Q: What surface of the target does this nanobody cover?

A: It covers a face of beta strands and the neighboring loops on the CBM39 domain of beta-1,3-glucan-binding protein from Hyphantria cunea. The structures are modeled, so every binding effect is a prediction, not a measurement.

Q: Here is the target: YQVPQVTVQALKPRGFKASIPDSPSVSLFVFQGNINRAISKSDIGTISGEILKAKDGRWTFEDPNVELKVGDVVNYYVVVVSNRGGYIKDNLSFTVSALED

And here is the starting binder, numbered sequentially rather than by an antibody scheme: EVQLLESGGGEVQPGGSLRLSCAASGFTFSDAHMSWYRQAPGKQREWVSTITYRGITIYAESVKGRFTISRDNAKNTLYLQMSSLRAEDTAVYYCAKHKSRSFAAIFGSDSNLYWGQGTLVTVKP

A model of the two together, with the target as the first chain:
């Protein structure tokens, strides 16, 4: 198993989503990130969550209350738990270029 | 000082059950990710299960559906309920405390763990 490309969105008037496609062996998706600050794998981050169930074919983390603006950078990592263990994709970065509905 | 004291090991027939306990002290138990590991004779220590400080449980594939990890934060105790035991489950079982509360730390190096002394589980052939 390899962690797939993470889809990230900054929303207006507020909110953030990060998601990956479902896979038969996946049982948990975790997002941990910081806004405009580095994150290490020893950090929980200021925007984080654990997703226990896929919906509509995707594992989606949402924070509906975080406010992002154009130029903000979300530094993050994700963890995916599968039947074969935990898989980490780290050193990820998302620069907000536009806010979406 | 972090202290982890396992108990509940013993001999059991195939298909049997055991409940392991780990008494913890020297840290805020409710803030820690806790894990069980095991080491069979002649083999490397392997991860069995983790319960996060938020109560999320994860399991190695080899034990999923047969083992249940739980915690009692009021008693500072970690548990492993083992059922449908097999000969390949024979090992010394170790309680482990993760140094970090990050989720990535669960899958990190063994140097990021505090270890108990272990309790022996023997499943007779």
């Amino acid at each position: 198993y390899q962690v797939p490309q993470v889809t990230v969105q900054a929303l207006k008037p507020r909110g953030f989503k990060a998601s990956i496609p479902d896979s038969p062996s996946v049982s948990l998706f975790v997002f941990q990130g910081n806004i405009n600050r580095a994150i290490s794998k020893s950090d929980i981050g200021t925007i984080s969550g654990e997703i226990l169930k896929a919906k509509d074919g995707r594992w989606t983390f949402e924070d509906p209350n975080v406010e992002l603006k154009v130029g903000d950078v979300v530094n993050y990592y994700v963890v995916v738990v599968s039947n074969r263990g935990g898989y980490i994709k780290d050193n990820l970065s998302f620069t907000v270029s536009a806010l979406e509905d | 000082e972090v202290q982890l004291l396992e108990s509940g090991g013993g001999e059991v027939q195939p298909g049997g059950s055991l409940r392991l306990s780990c008494a913890a002290s020297g840290f805020t138990f409710s803030d820690a990710h806790m894990s069980w590991y095991r080491q069979a004779p002649g083999k490397q220590r392997e991860w069995v299960s983790t319960i996060t400080y938020r109560g999320i449980t994860i399991y190695a594939e080899s034990v999923k559906g047969r083992f249940t990890i739980s915690r009692d934060n009021a008693k500072n105790t970690l548990y492993l309920q083992m059922s449908s035991l097999r000969a390949e489950d024979t090992a010394v079982y170790y309680c482990a405390k993760h140094k970090s509360r990050s989720f990535a730390a669960i899958f990190g190096s063994d140097s990021n763990l505090y270890w108990g002394q272990g309790t022996l589980v023997t499943v007779k052939p």

Would F103W help or hurt the interaction?

A: It is predicted to help slightly. In CDR3, F103 lies against target L28, V30, E50, V79 and V81. Tryptophan keeps most of that, trades packing on V81 for Q32, and adds a hydrogen bond to E50. Its ring NH probably suits a greasy patch with an acidic edge. This candidate becomes the working design.

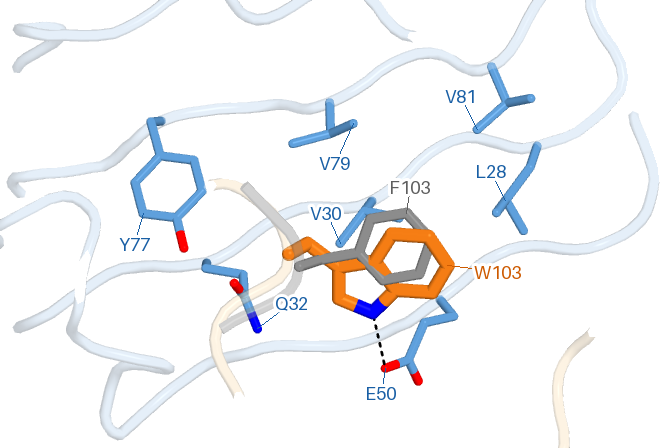
F103W, old side chain gray and new orange, with target L28, V30, Q32, E50, Y77, V79 and V81 in blue. In every panel, a dashed line is a polar contact in that particular model; some don't hold up in repeat predictions, and the text doesn't count them.

Q: Should A105D be avoided?

A: Not necessarily; it is predicted to be neutral. Either CDR3 side chain only grazes target K41, so the added charge finds no salt bridge. The working design stays.

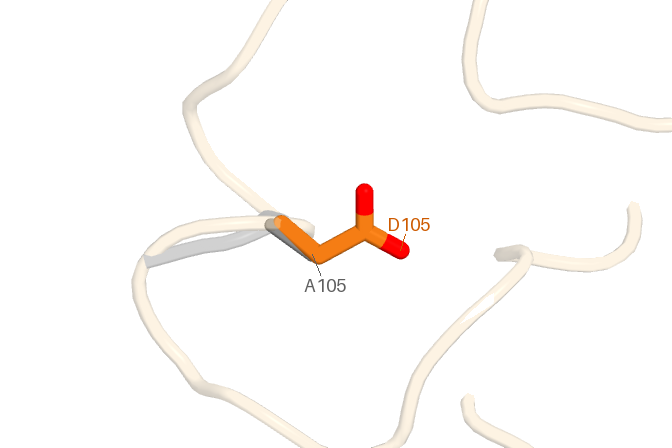
A105D, with no target residue close enough to draw.

Q: What would you expect from R101G?

A: Expect weaker binding. This CDR3 position only brushes target I44 either way, but binder S100 loses its hydrogen bond to the target S42 backbone, and binder W103 leaves target V79. Glycine may loosen the loop. Arginine stays.

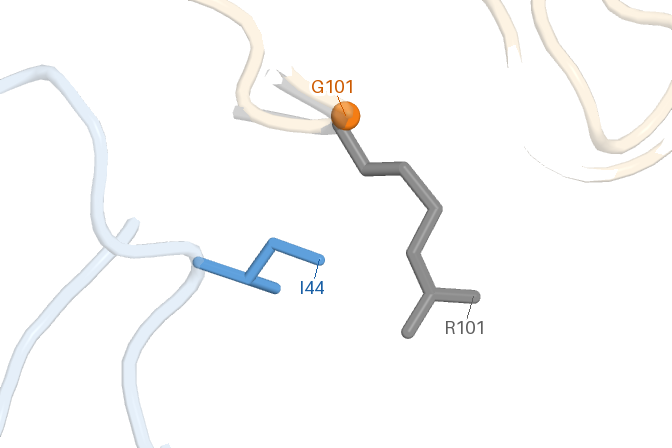
R101G beside target I44.

Q: Is the candidate with I58V, S100T, A105D and S109G a weaker or stronger partner?

A: Weaker, by prediction. V58 in CDR2 still meets target V81, but T100 in CDR3 gives up the hydrogen bond to target S42, and binder W103 loses target V79. D105 skims target K41, and position 109 has no lasting contact. No single mutation can be blamed, and the set is dropped.

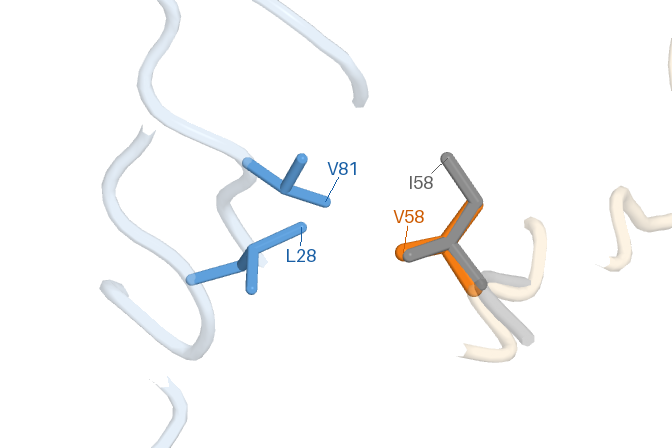
I58V with target L28 and V81.

Q: Should I expect R54T, I58V, S100T and L113A to boost binding?

A: No, expect little change. R54T removes a CDR2 salt bridge to target E50, and T100 loses the hydrogen bond to target S42. V58 keeps target V81, while position 113 stays off the interface. New contacts may compensate, including binder W47 with target G85 and binder E61 with the target N83 backbone. The working design stands.

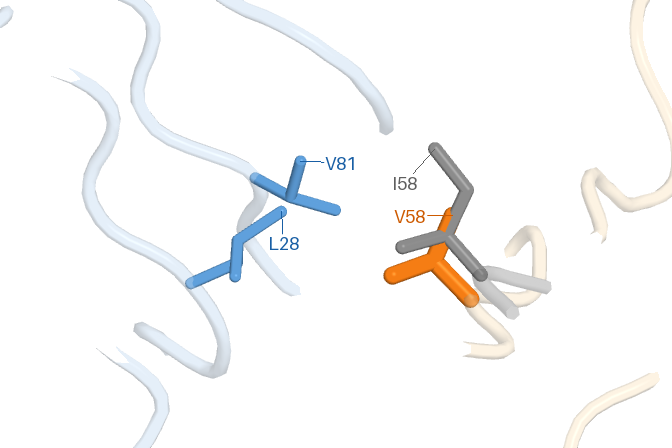
I58V beside target L28 and V81.

Q: Would S100T, A105D and S111E together help or hurt?

A: They help slightly in the model. T100 gives up the hydrogen bond to target S42, D105 hardly reaches target K41, and position 111 has no stable partner. The contacts do not explain the gain. All three CDR3 mutations carry forward.

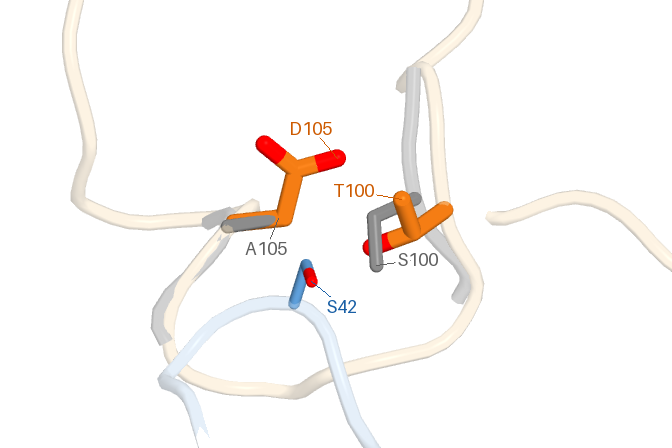
S100T and A105D with target S42.

Q: Should the pair H33N and I58V be avoided?

A: No, it boosts predicted binding, and both join the working design. Position 33 in CDR1 makes no lasting contact, and valine rests on target V81 as isoleucine does. The contacts offer no explanation, and neither mutation can take sole credit.

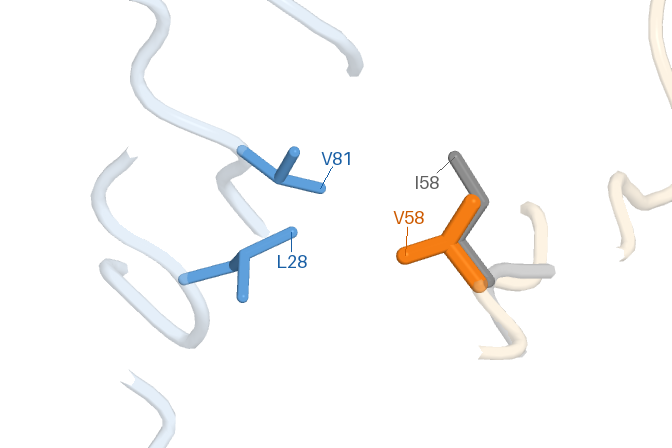
I58V near target L28 and V81.

Q: What would you expect from T52S?

A: Expect roughly unchanged binding. Neither CDR2 side chain engages the target. Binder W47 and I56 gain packing, while binder W103 loses target Q32 and binder F107 loses target V79, perhaps an even trade. It is not adopted.

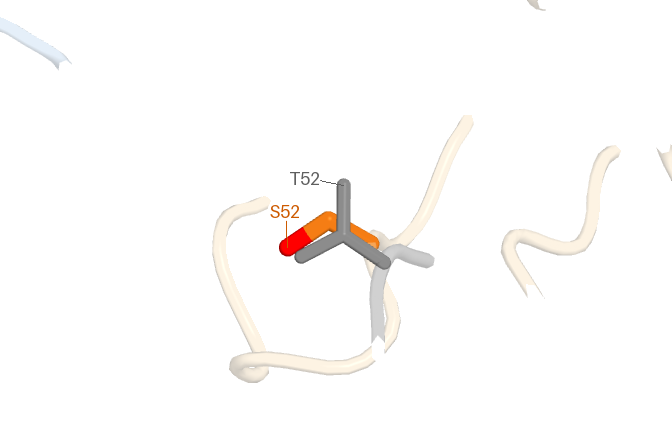
T52S, with no target residue near enough to show.

Q: Is the candidate with A32S, R54T and S109G a weaker or stronger partner?

A: Neither, the prediction suggests. Positions 32 and 109 remain off the interface. The salt bridge to target E50 goes, possibly offset by binder I56 reaching target L52 and binder R101 reaching target I44. The working design is unchanged.

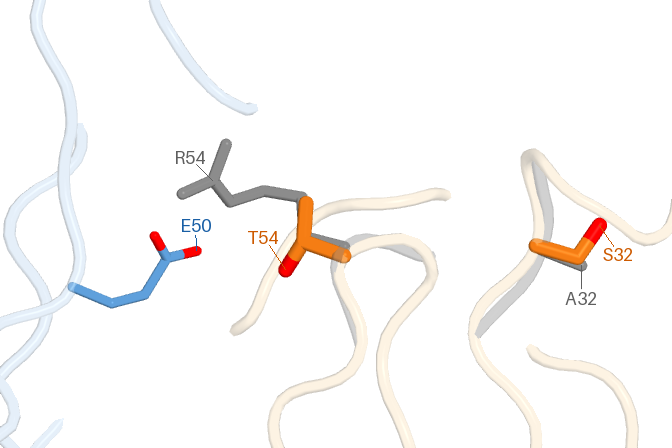
R54T and A32S with target E50.

Q: Should I expect G108A to boost binding?

A: No, expect no real change. This CDR3 position holds no target residue before or after. Binder W47, I56 and V58 gain packing and binder T100 slips from target S42, with no clear net effect. The candidate is set aside.

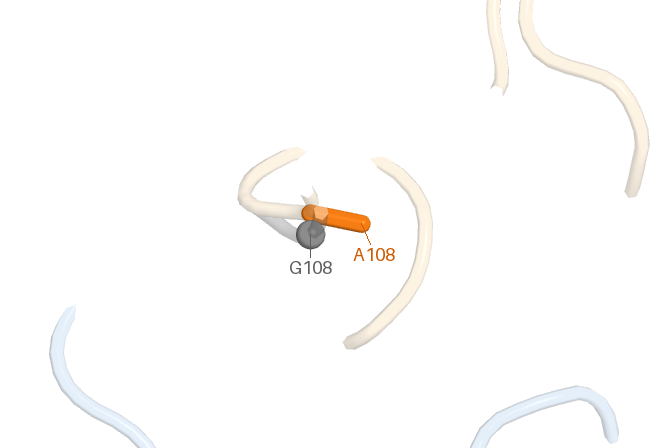
G108A, with no target residue within drawing distance.

Q: Would T52S, G108A, N112S and L113A help or hurt?

A: They are predicted to help, and all four carry forward. None steadily touches the target. Binder W47 gains target G85 and binder I56 gains target L28 and L52, while binder W103 loses target Q32 and binder F107 loses target V79. The loops may settle differently, but T52S alone causes similar shifts, so contacts explain little. T52S and G108A are each neutral separately, which points to the other mutations or the combination.

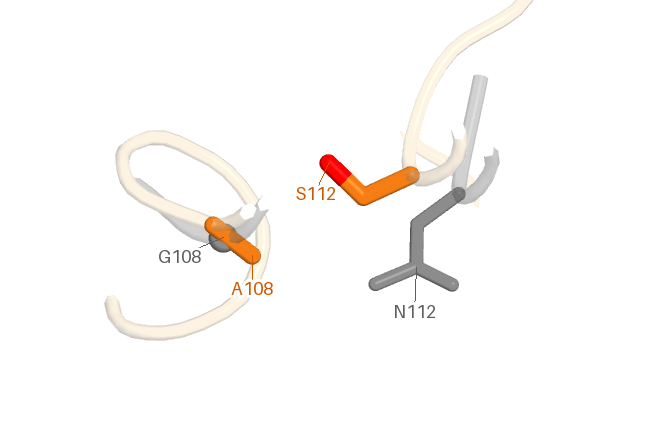
G108A and N112S, with no target residue close enough to draw.

Q: Should the reversions S52T, V58I, T100S and S112N be avoided?

A: As a set, yes; predicted binding drops slightly. S100 recovers its hydrogen bond to target S42, and binder W103 regains target Q32. However, binder positions 56 and 58 lose target L28, and binder S102 loses a hydrogen bond to target Y77. The losses may narrowly outweigh the gains. The working design stays.

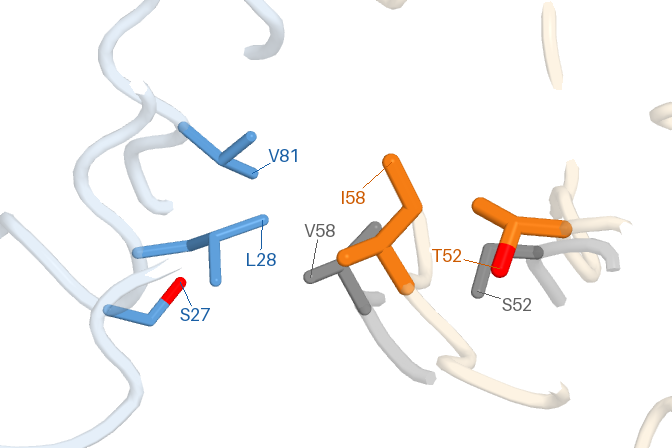
V58I and S52T with target S27, L28 and V81.

Q: What would you expect from Y59T with F107L?

A: Expect much weaker binding. In CDR3, F107 covers target V81, G85 and G86, whereas leucine shifts to V79, G86, Y87 and I88. A flat ring probably fits better over the backbone that glycines leave exposed. In CDR2, Y59T removes a light touch on target S82 and N83, and binder E61 loses its backbone hydrogen bond to N83. Either mutation could be responsible, and neither is kept.

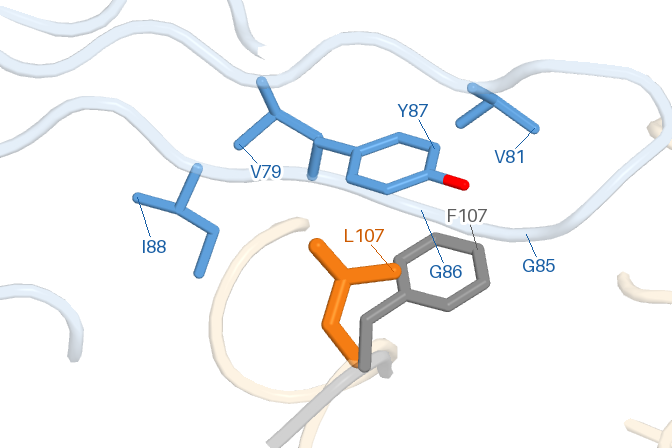
F107L with target V79, V81, G85, G86, Y87 and I88.

Q: Is the candidate with R101Y and A104L a weaker or stronger partner?

A: Far weaker, by prediction. In CDR3, A104 nestles against target K41, Y77 and I88, while leucine meets V79, G86 and I88. Y101 engages target K41 through I44, where arginine only grazes I44. The whole binder shifts, gaining hydrogen bonds but losing CDR2 packing on target L28. Leucine may be too bulky, though the tyrosine could also drive the move. Both are dropped.

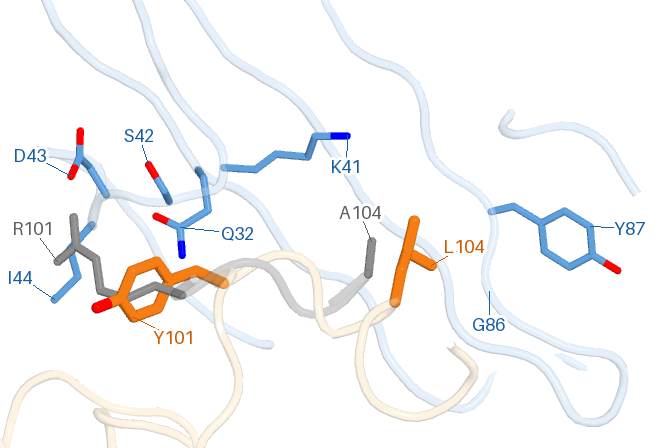
A104L and R101Y, the old binder overlaid on the new pose, with target Q32, K41, S42, D43, I44, G86 and Y87.

Q: Should I expect A32Y, R101G, A108E and D110E to boost binding?

A: No, expect a decline. Unlike alanine, E108 reaches target I88 and forms a salt bridge with target K41. Positions 32 and 110 make no lasting contact, and G101 still only brushes target I44. R101G is a plausible cause, given its effect alone, but is not isolated here. None is kept.

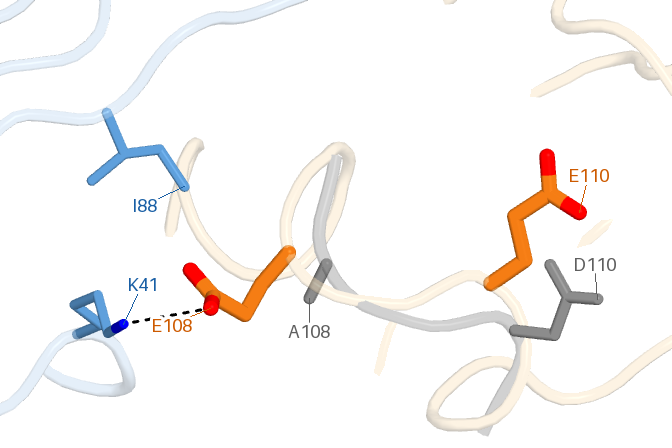
A108E and D110E with target K41 and I88.

Q: Which design is best overall?

A: The working design, carrying H33N, T52S, I58V, S100T, F103W, A105D, G108A, S111E, N112S and L113A. It is predicted to bind far better than the start, with moderate confidence in the modeled interface.

Its sequence is: EVQLLESGGGEVQPGGSLRLSCAASGFTFSDANMSWYRQAPGKQREWVSTISYRGITVYAESVKGRFTISRDNAKNTLYLQMSSLRAEDTAVYYCAKHKTRSWADIFASDESAYWGQGTLVTVKP

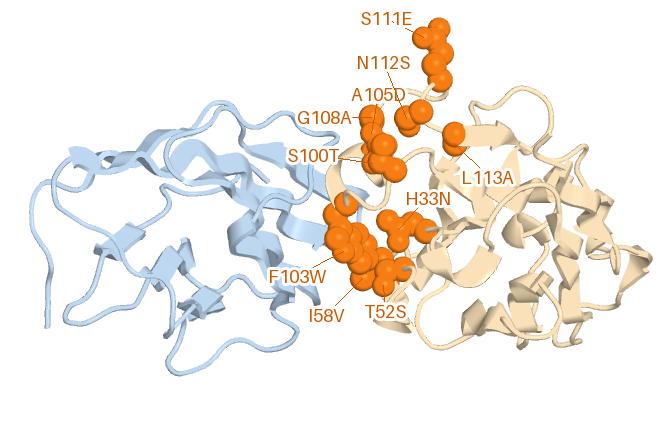
The final complex, target pale blue and binder pale orange, with side chains that differ from the start as orange spheres.

Q: What does this target want from a binder?

A: The predictions favor hydrophobic cover over the strands, with hydrogen bonds at the edges. Binder W103 spans target L28, V30, V79 and V81 and bonds to E50, while the binder's aliphatic I56 and V58 share target L28. Aromatic F107 and small A104 on the binder complete the cover. Around it, binder S102 bonds to target K41 and Y77, and framework W47 and E61 meet target G85 and N83. Binder R54 pairs with target E50, though that salt bridge appears dispensable.

The predictions disfavor glycine at binder position 101, Y59T with F107L, and R101Y with A104L. They also favor some combinations of mutations outside the direct contacts, so judge each mutation alongside its companions.